Engineer: What is the starting design, and how does it sit?

The target, a TfoX N-terminal domain-containing protein from unclassified Candidatus Gracilibacteria: MKNQFPAFLEYFYYDILRDEARFSVKKLFGEWGIFENDKIFAICHDGEIFFRKNKFLDQSQENQFFYFGKGKKVFLPYFRVDEDIFEDFELLEKYISASVENKI

The starting nanobody: QVKLQESGGGLVQPGESLTLSCAVSVRISSSWLLGWYRQAPGKQREMVASIGGDGYAEYLDSVKGRFTVSRDNTKNTVKLQMNSLKPEDTAIYYCNALDLADPDNNQYWGQGTQVTVSS

Here is the predicted structure of the unmutated complex.
Amino acid sequence: MKNQFPAFLEYFYYDILRDEARFSVKKLFGEWGIFENDKIFAICHDGEIFFRKNKFLDQSQENQFFYFGKGKKVFLPYFRVDEDIFEDFELLEKYISASVENKI
Amino acid sequence: QVKLQESGGGLVQPGESLTLSCAVSVRISSSWLLGWYRQAPGKQREMVASIGGDGYAEYLDSVKGRFTVSRDNTKNTVKLQMNSLKPEDTAIYYCNALDLADPDNNQYWGQGTQVTVSS
């Protein structure tokens, strides 16, 4: 139900992406995964979007998504993206495609 | 190389139950998203259920309340309990897995198991 979405995820999914035939969201483990045609390309955490590793991202560890597993950091290959890309659809499409197509 | 093998399909009457099982050939962890998809003849494949590492499950609306997905990381298995089966549930059911930590974004699929609900 859309009332379960964090407000920023609702904005990103319904207002930025705007294509429910192409995109979907699924809850993973306290976070939300964002998919294009069943392939994950992003994680939403605390009002921030982390794109799956691609060549356009700042891949420094400070931008890398992690969670705590049994008291230790577990890093995933998802990196914080600057929200400025959301207002440039051509750039956003490049980021999405690169995250979905995926070879690093 | 990751392999998924489904089992538990068969022919049943409406209202009966089946349990599907999927064995994953490698250790699964909390970073794995596991799920079940189905495809009926002439239809597009659709997600039936998915389950994340924290045990949170999502379901196709038409199966909510009847189907339950579960996972056992110690046995590297994911299961789909299908209760109150209807003829509309007839399809090939596929196990699907995605490791969120996989740098190559590989998804894995089983070969499928047939579920047939007669009328």
């Amino acid at each position: 139900m859309k009332n379960q979405f964090p407000a920023f995820l609702e904005y990103f999914y319904y207002d930025i992406l705007r294509d429910e035939a192409r995109f979907s969201v699924k809850k993973l483990f306290g976070e939300w995964g964002i998919f294009e045609n069943d392939k994950i390309f992003a994680i939403c955490h605390d009002g921030e979007i982390f794109f799956r590793k691609n060549k356009f991202l700042d891949q420094s560890q400070e931008n890398q998504f992690f969670y705590f597993g049994k008291g230790k950091k577990v890093f995933l290959p998802y990196f914080r993206v600057d929200e400025d890309i959301f207002e440039d659809f051509e750039l956003l499409e490049k980021y999405i495609s690169a995250s979905v197509e995926n070879k690093i | 190389q990751v392999k998924l093998q489904e089992s538990g399909g068969g022919l049943v009457q409406p209202g009966e139950s089946l349990t599907l099982s999927c064995a994953v050939s490698v250790r699964i962890s909390s970073s794995w998203l596991l799920g079940w998809y189905r495809q009926a003849p002439g239809k597009q494949r659709e997600m039936v259920a998915s389950i994340g590492g924290d045990g949170y499950a999502e379901y196709l609306d038409s199966v909510k309340g009847r189907f339950t997905v579960s996972r056992d990381n110690t046995k590297n298995t994911v299961k789909l309990q299908m209760n109150s089966l209807k003829p509309e549930d007839t399809a090939i059911y596929y196990c699907n897995a995605l490791d969120l930590a996989d740098p190559d974004n590989n998804q894995y699929w089983g070969q499928g198991t047939q579920v047939t609900v007669s009328s």

Analyst: Every structure and binding outcome here is a computer prediction, not a measurement. Numbering runs sequentially along each chain, not by an antibody scheme, and residues are the binder's unless I call them the target's.

CDR1 and CDR2 lie along the target's Lys27 to Gly30, with Ser30 hydrogen bonding to target Tyr67. In CDR3, Leu98 and Leu100 cover a hydrophobic patch formed by target Leu28, Phe29, Phe35 and Ile40, while the backbone of Asp102 and Pro103 bonds to target Arg52. This design is the first baseline.

Engineer: What does Asn105 to Lys do in CDR3?

Analyst: Predicted affinity falls. Asn105 rests against target Arg52 and hydrogen bonds to the backbone of target Val100. With lysine, the model cannot place the binder reliably.

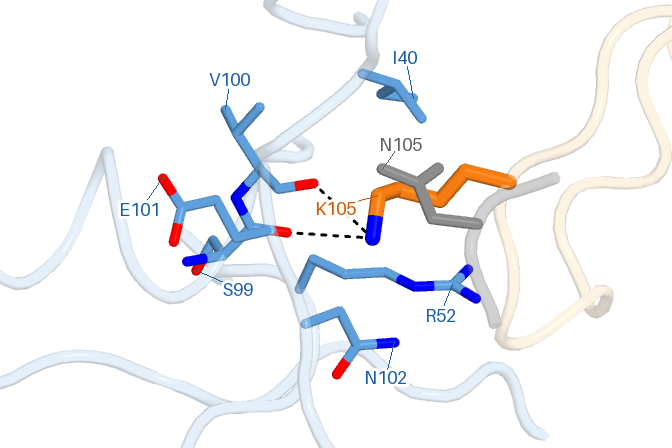
Asn105 to Lys near target Arg52 and Val100, with the old side chain gray, the new orange and target residues blue. Dashes in these pictures mark polar contacts in a single prediction; the text goes by what most predictions agree on, which may be fewer bonds.

Engineer: And Asn105 to Val?

Analyst: It is predicted to bind worse, again without a reliable pose. Neither replacement has asparagine's amide, which suggests that its hydrogen bonding matters.

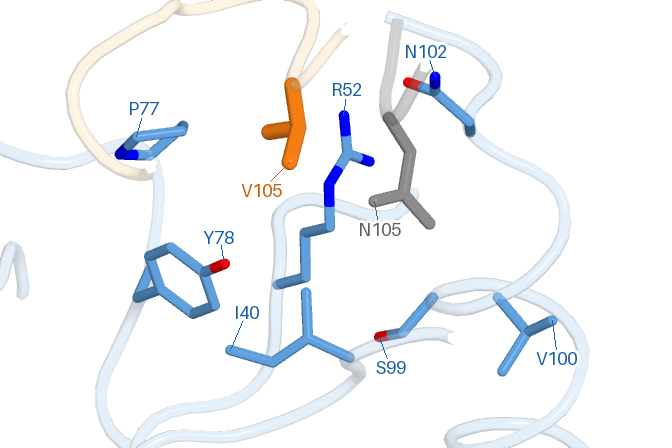
Asn105 to Val beside target Arg52 and Val100.

Engineer: What about Ser50 to Leu in CDR2?

Analyst: That ranks higher and becomes the baseline. Serine grazes target Lys26 and leucine merely grazes target Lys27, so the benefit may be indirect: Asp54 now meets target Gly69, and Gln107 hydrogen bonds to target Lys26.

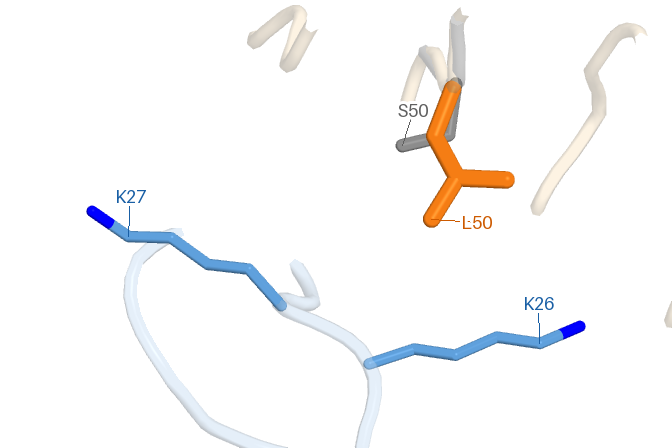
Ser50 to Leu by target Lys26 and Lys27, with the old binder overlaid on the new pose.

Engineer: How does Pro103 to Ala fare?

Analyst: It is expected to be a weaker binder. Proline's backbone bonds to target Arg52 and Ile104, and alanine keeps neither bond. The binder shifts, and Leu98 leaves target Phe35 and Ile40. Proline's ring probably holds the loop in shape.

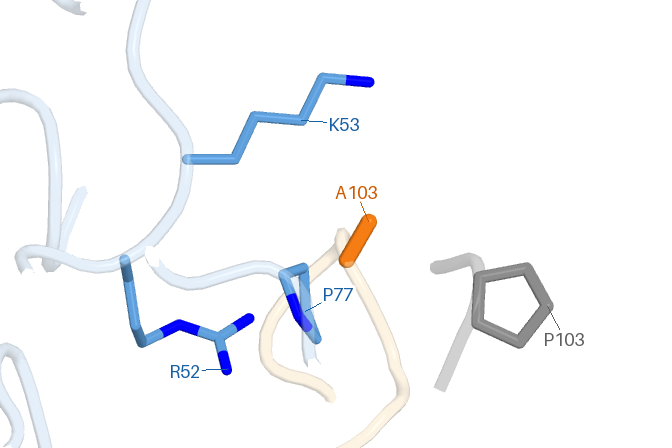
Pro103 to Ala near target Arg52 and Pro77, with the old binder overlaid on the new pose.

Engineer: The next step is Glu58 to Lys, in CDR2.

Analyst: Predicted affinity falls sharply. Glu58 lies against target Lys27, and reversing its charge leaves no dependable pose, plausibly because the lysines repel.

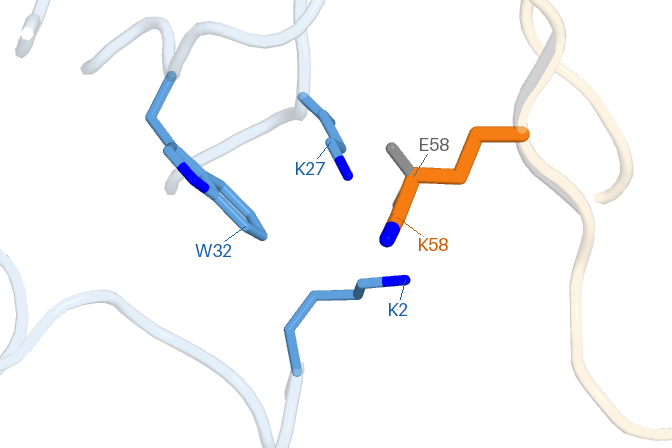
Glu58 to Lys near target Lys27, with the variant overlaid on the earlier pose.

Engineer: What if Asp54 to Glu, Tyr56 to His and Asp104 to Arg come together?

Analyst: The set is predicted to be harmless but no better, so the baseline stays. His56 adds a bond to the backbone of target Gly30, and framework Arg45 pairs with target Asp38. However, Glu54 loosens from target Gly69, Arg104 gives up aspartate's salt bridge to target Lys103, and Leu98 leaves the hydrophobic patch. Gains and losses may cancel.

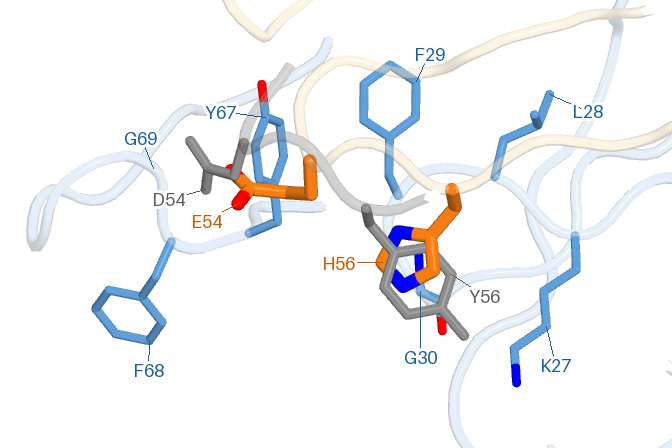
Tyr56 to His and Asp54 to Glu among target Phe29, Gly30 and Gly69.

Engineer: And Ser31 to Asn in CDR1, with Tyr56 to Trp and Pro103 to Ser?

Analyst: That is predicted to bind far worse. No credible pose remains to show what becomes of Tyr56's packing on target Phe29 or Pro103's backbone bonds. Losing proline is a suspect, given the alanine result, but the substitutions cannot be separated.

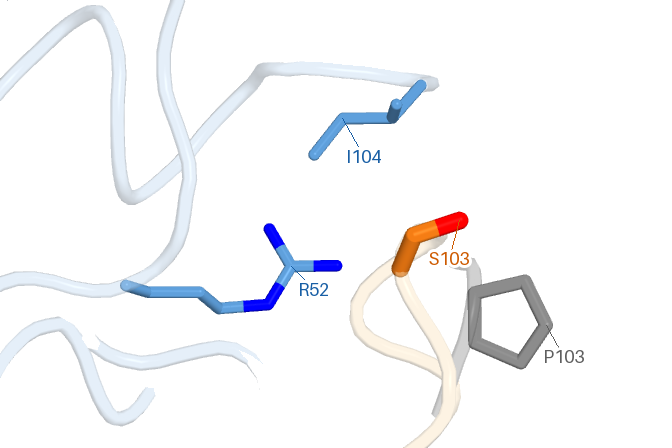
Pro103 to Ser beside target Arg52 and Ile104.

Engineer: What happens with Leu100 to Arg?

Analyst: Predicted affinity rises, giving a new baseline. Arginine keeps leucine's packing on target Leu76 and Tyr78 and its backbone bond to the latter. It also reaches target Leu28 and forms a salt bridge with target Glu31. Its long stem apparently substitutes for leucine while its tip finds a charged partner, although Ser30 loses its bond to target Tyr67.

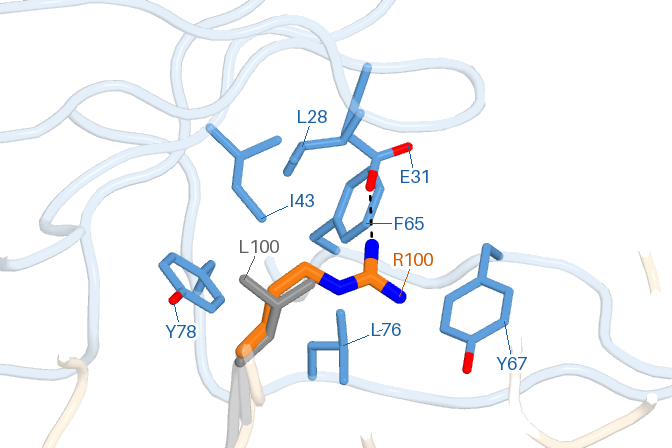
Leu100 to Arg among target Glu31, Leu76 and Tyr78.

Engineer: How about Ile51 to Leu and Ala57 to Met in CDR2, plus Asn105 to Ile?

Analyst: The variant ranks much lower, and its placement is uncertain. Ile51 and Ala57 only brush target Phe29, whereas Asn105 bonds to target Lys39, Ile40 and Val100. Losing that network is a likely cause, though it is not isolated here.

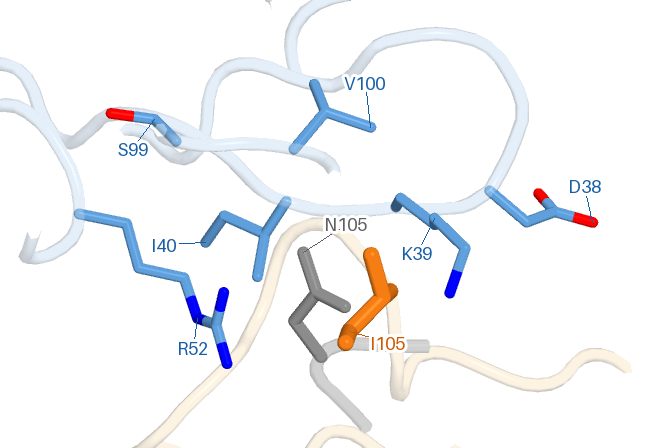
Asn105 to Ile near target Lys39, Ile40 and Val100, with the variant overlaid on the earlier pose.

Engineer: What of Leu50 to Ile, Asp54 to Gln and Asp104 to Glu?

Analyst: Together they are predicted to be very harmful. The local contacts do not explain it: Ile50 keeps leucine's packing on target Leu28 and Phe29, Gln54 reaches target Gly69, and Glu104 gains a backbone bond to target Lys39. The cost may lie elsewhere, since Leu98 leaves target Phe35 and Arg100 loses its bond to target Tyr78.

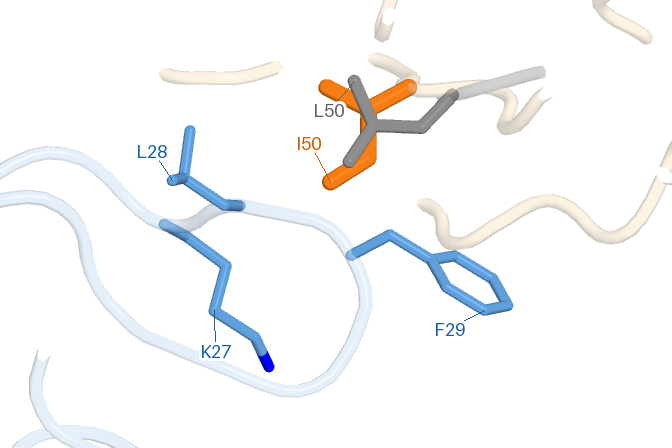
Leu50 to Ile beside target Leu28 and Phe29.

Engineer: And Leu50 to Tyr alone?

Analyst: It is expected to be a much weaker binder. Tyrosine trades target Leu28 and Phe29 for target Lys26, while Pro103 and Asn105 lose their bonds to target Arg52 and Val100. The ring may be too bulky to let the binder settle.

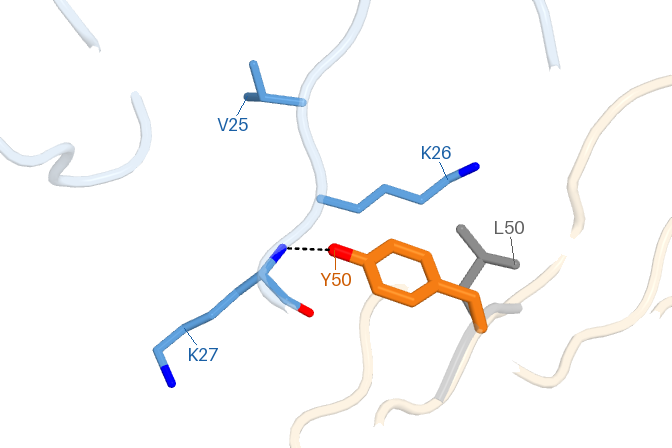
Leu50 to Tyr near target Lys26, with the old binder overlaid on the new pose.

Engineer: This step combines Ser30 to Asp, Asp54 to Asn and Arg100 to Leu. What follows?

Analyst: It is predicted to bind better, and all three carry forward. The pose shifts. Asp30 makes a backbone bond to target Tyr67 and packs on target Val74, where serine had no lasting contact. Asn54, previously almost free, settles on target Phe29 and Tyr67. Leu100 forfeits the salt bridge but covers target Phe29, Ile40 and Leu76. No single substitution can take the credit, so this does not show that leucine beats arginine.

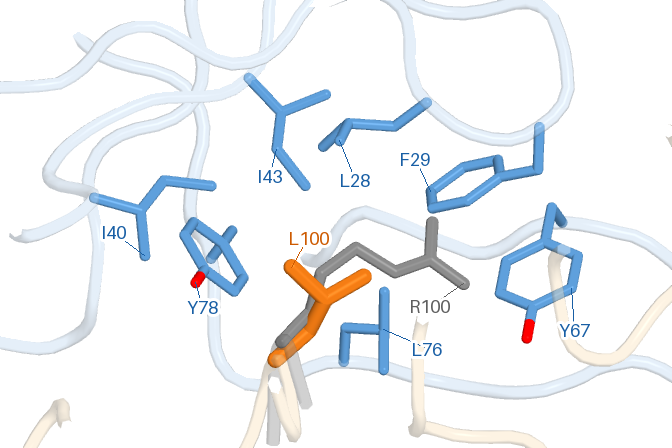
Arg100 to Leu among target Phe29, Ile40, Leu76 and Tyr78.

Engineer: What does Glu58 to Asp do?

Analyst: Predicted affinity is about level, and glutamate stays. Both acids lie against target Lys27, which suggests that charge matters more than length.

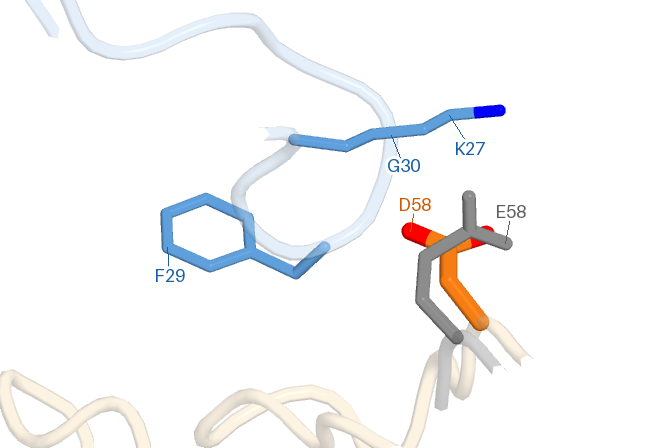
Glu58 to Asp beside target Lys27.

Engineer: And Ser31 to Asn by itself?

Analyst: Predicted affinity falls steeply. Either residue only skims target Tyr67 and Leu76, yet Asn54 leaves target Tyr67, Leu98 leaves target Phe35, and Leu100 loses its bond to target Tyr78. The larger side chain may disturb the seating, and it could also have contributed to the earlier triple's result.

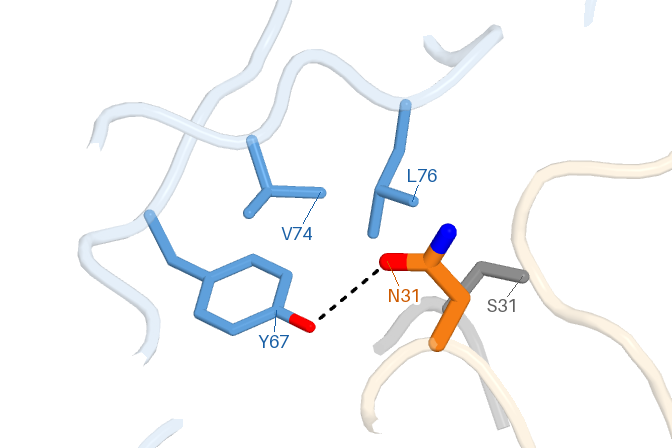
Ser31 to Asn near target Tyr67, Val74 and Leu76.

Engineer: How does Leu33 to Val fare in CDR1?

Analyst: It is predicted to be helpful and joins the baseline. Both side chains pack on target Leu28, so the contacts offer no explanation. The smaller one may simply fit more easily.

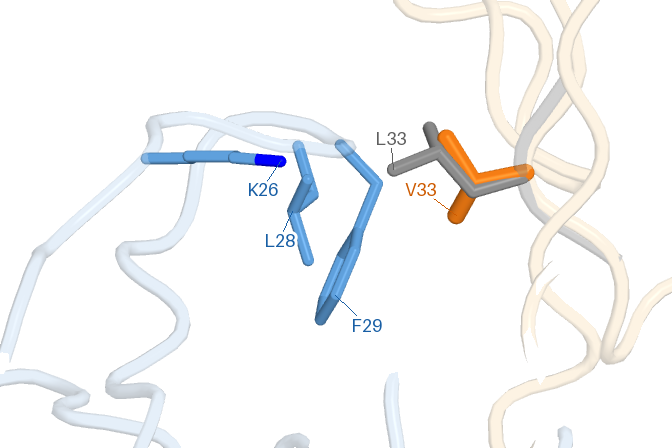
Leu33 to Val beside target Leu28.

Engineer: What about Glu58 to Asp on this baseline?

Analyst: It ranks about the same. Either acid again meets target Lys27, and Glu58 is retained.

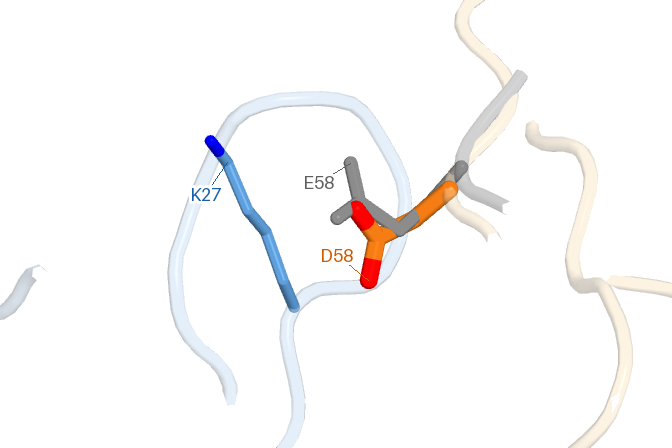
Glu58 to Asp next to target Lys27.

Engineer: And Leu98 to Lys?

Analyst: That ranks lower. Leucine packs on target Phe35, while lysine touches target Ile40 instead. A charged group probably suits this hydrophobic spot poorly without an acidic partner.

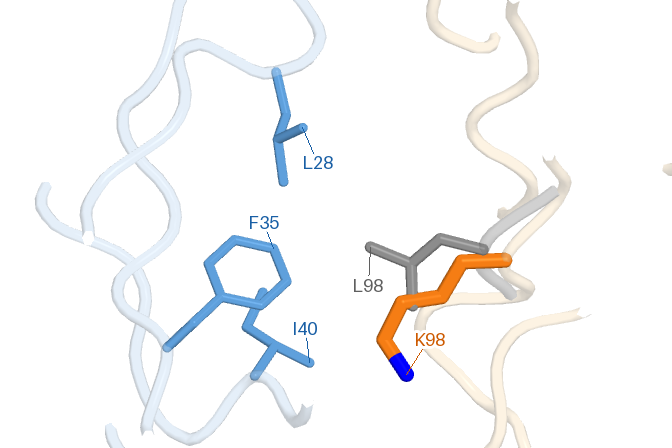
Leu98 to Lys near target Phe35 and Ile40.

Engineer: What comes of Pro103 to Arg?

Analyst: It is predicted to bind much worse. A backbone bond to target Asn102 replaces those to target Arg52 and Ile104. Asp104 also loses its salt bridge to target Lys103, and Asn105 its backbone bond to target Lys39. As with alanine, the loop seems to need proline's rigidity.

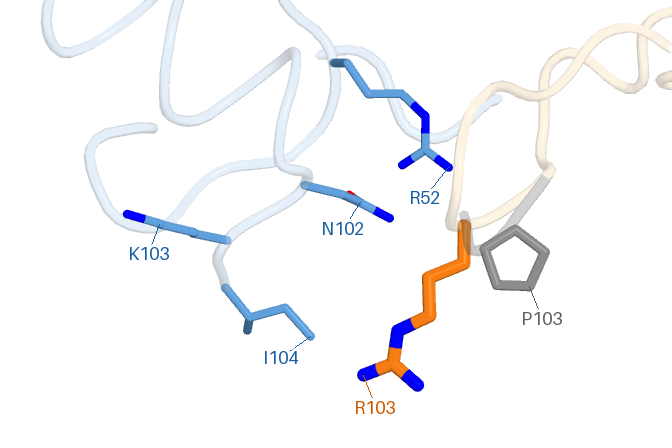
Pro103 to Arg among target Arg52, Asn102 and Ile104.

Engineer: And Leu50 to Ser?

Analyst: Predicted affinity rises, and serine is kept. Leucine by now only brushes target Lys27 and Leu28, whereas serine packs on target Leu28 and hydrogen bonds to its backbone. Val33 gains target Phe29, and Glu58 bonds to the backbone of target Gly30. This reverses an earlier gain, so the preferred residue seems to depend on its neighbours and the pose.

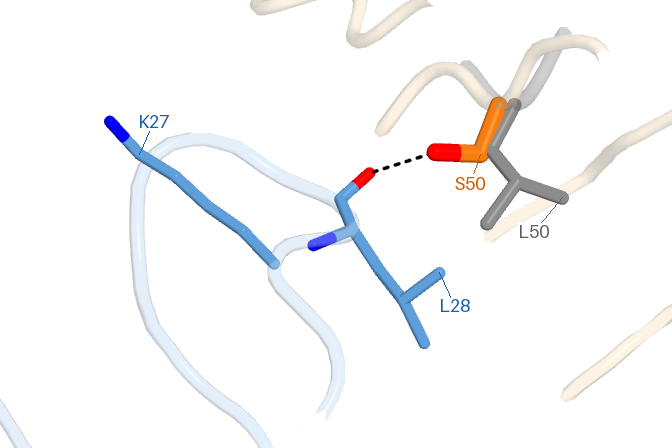
Leu50 to Ser beside target Lys27 and Leu28.

Engineer: Which design is best overall?

Analyst: The one from that step: QVKLQESGGGLVQPGESLTLSCAVSVRISDSWVLGWYRQAPGKQREMVASIGGNGYAEYLDSVKGRFTVSRDNTKNTVKLQMNSLKPEDTAIYYCNALDLADPDNNQYWGQGTQVTVSS

It carries Ser30 to Asp, Leu33 to Val and Asp54 to Asn. It is predicted to bind far better than the start, with a confidently modelled interface.

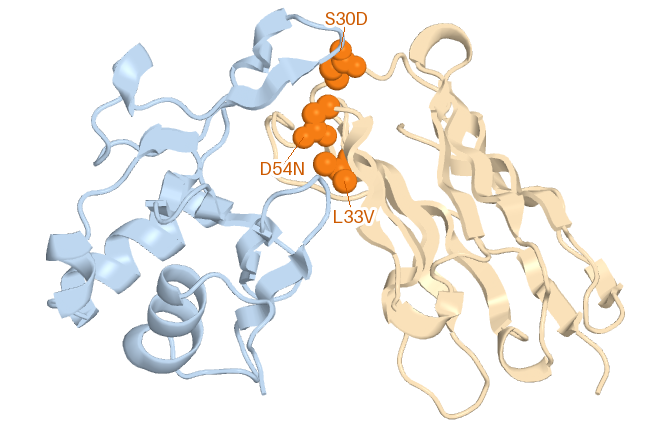
The final complex, target pale blue and binder pale orange, with side chains that differ from the start as orange spheres.

Engineer: What does this target want from a binder?

Analyst: The predictions favor a hydrophobic centre edged with backbone hydrogen bonds. Leu98 covers target Phe35 and Ile40, while position 100 takes a long side chain, leucine or arginine, against target Leu76. Rigid Pro103 and the Asn105 amide anchor CDR3 around target Lys39, Arg52 and Val100.

Target Lys27 calls for an acid at 58. In the final pose, compact Val33 and Ser50 suit target Leu28, Tyr56 covers target Phe29, and Asp30 and Asn54, favored only as part of a set, meet target Tyr67. The predictions argue against lysine at 58 or 98, tyrosine at 50, asparagine at 31, and replacing Pro103 or Asn105.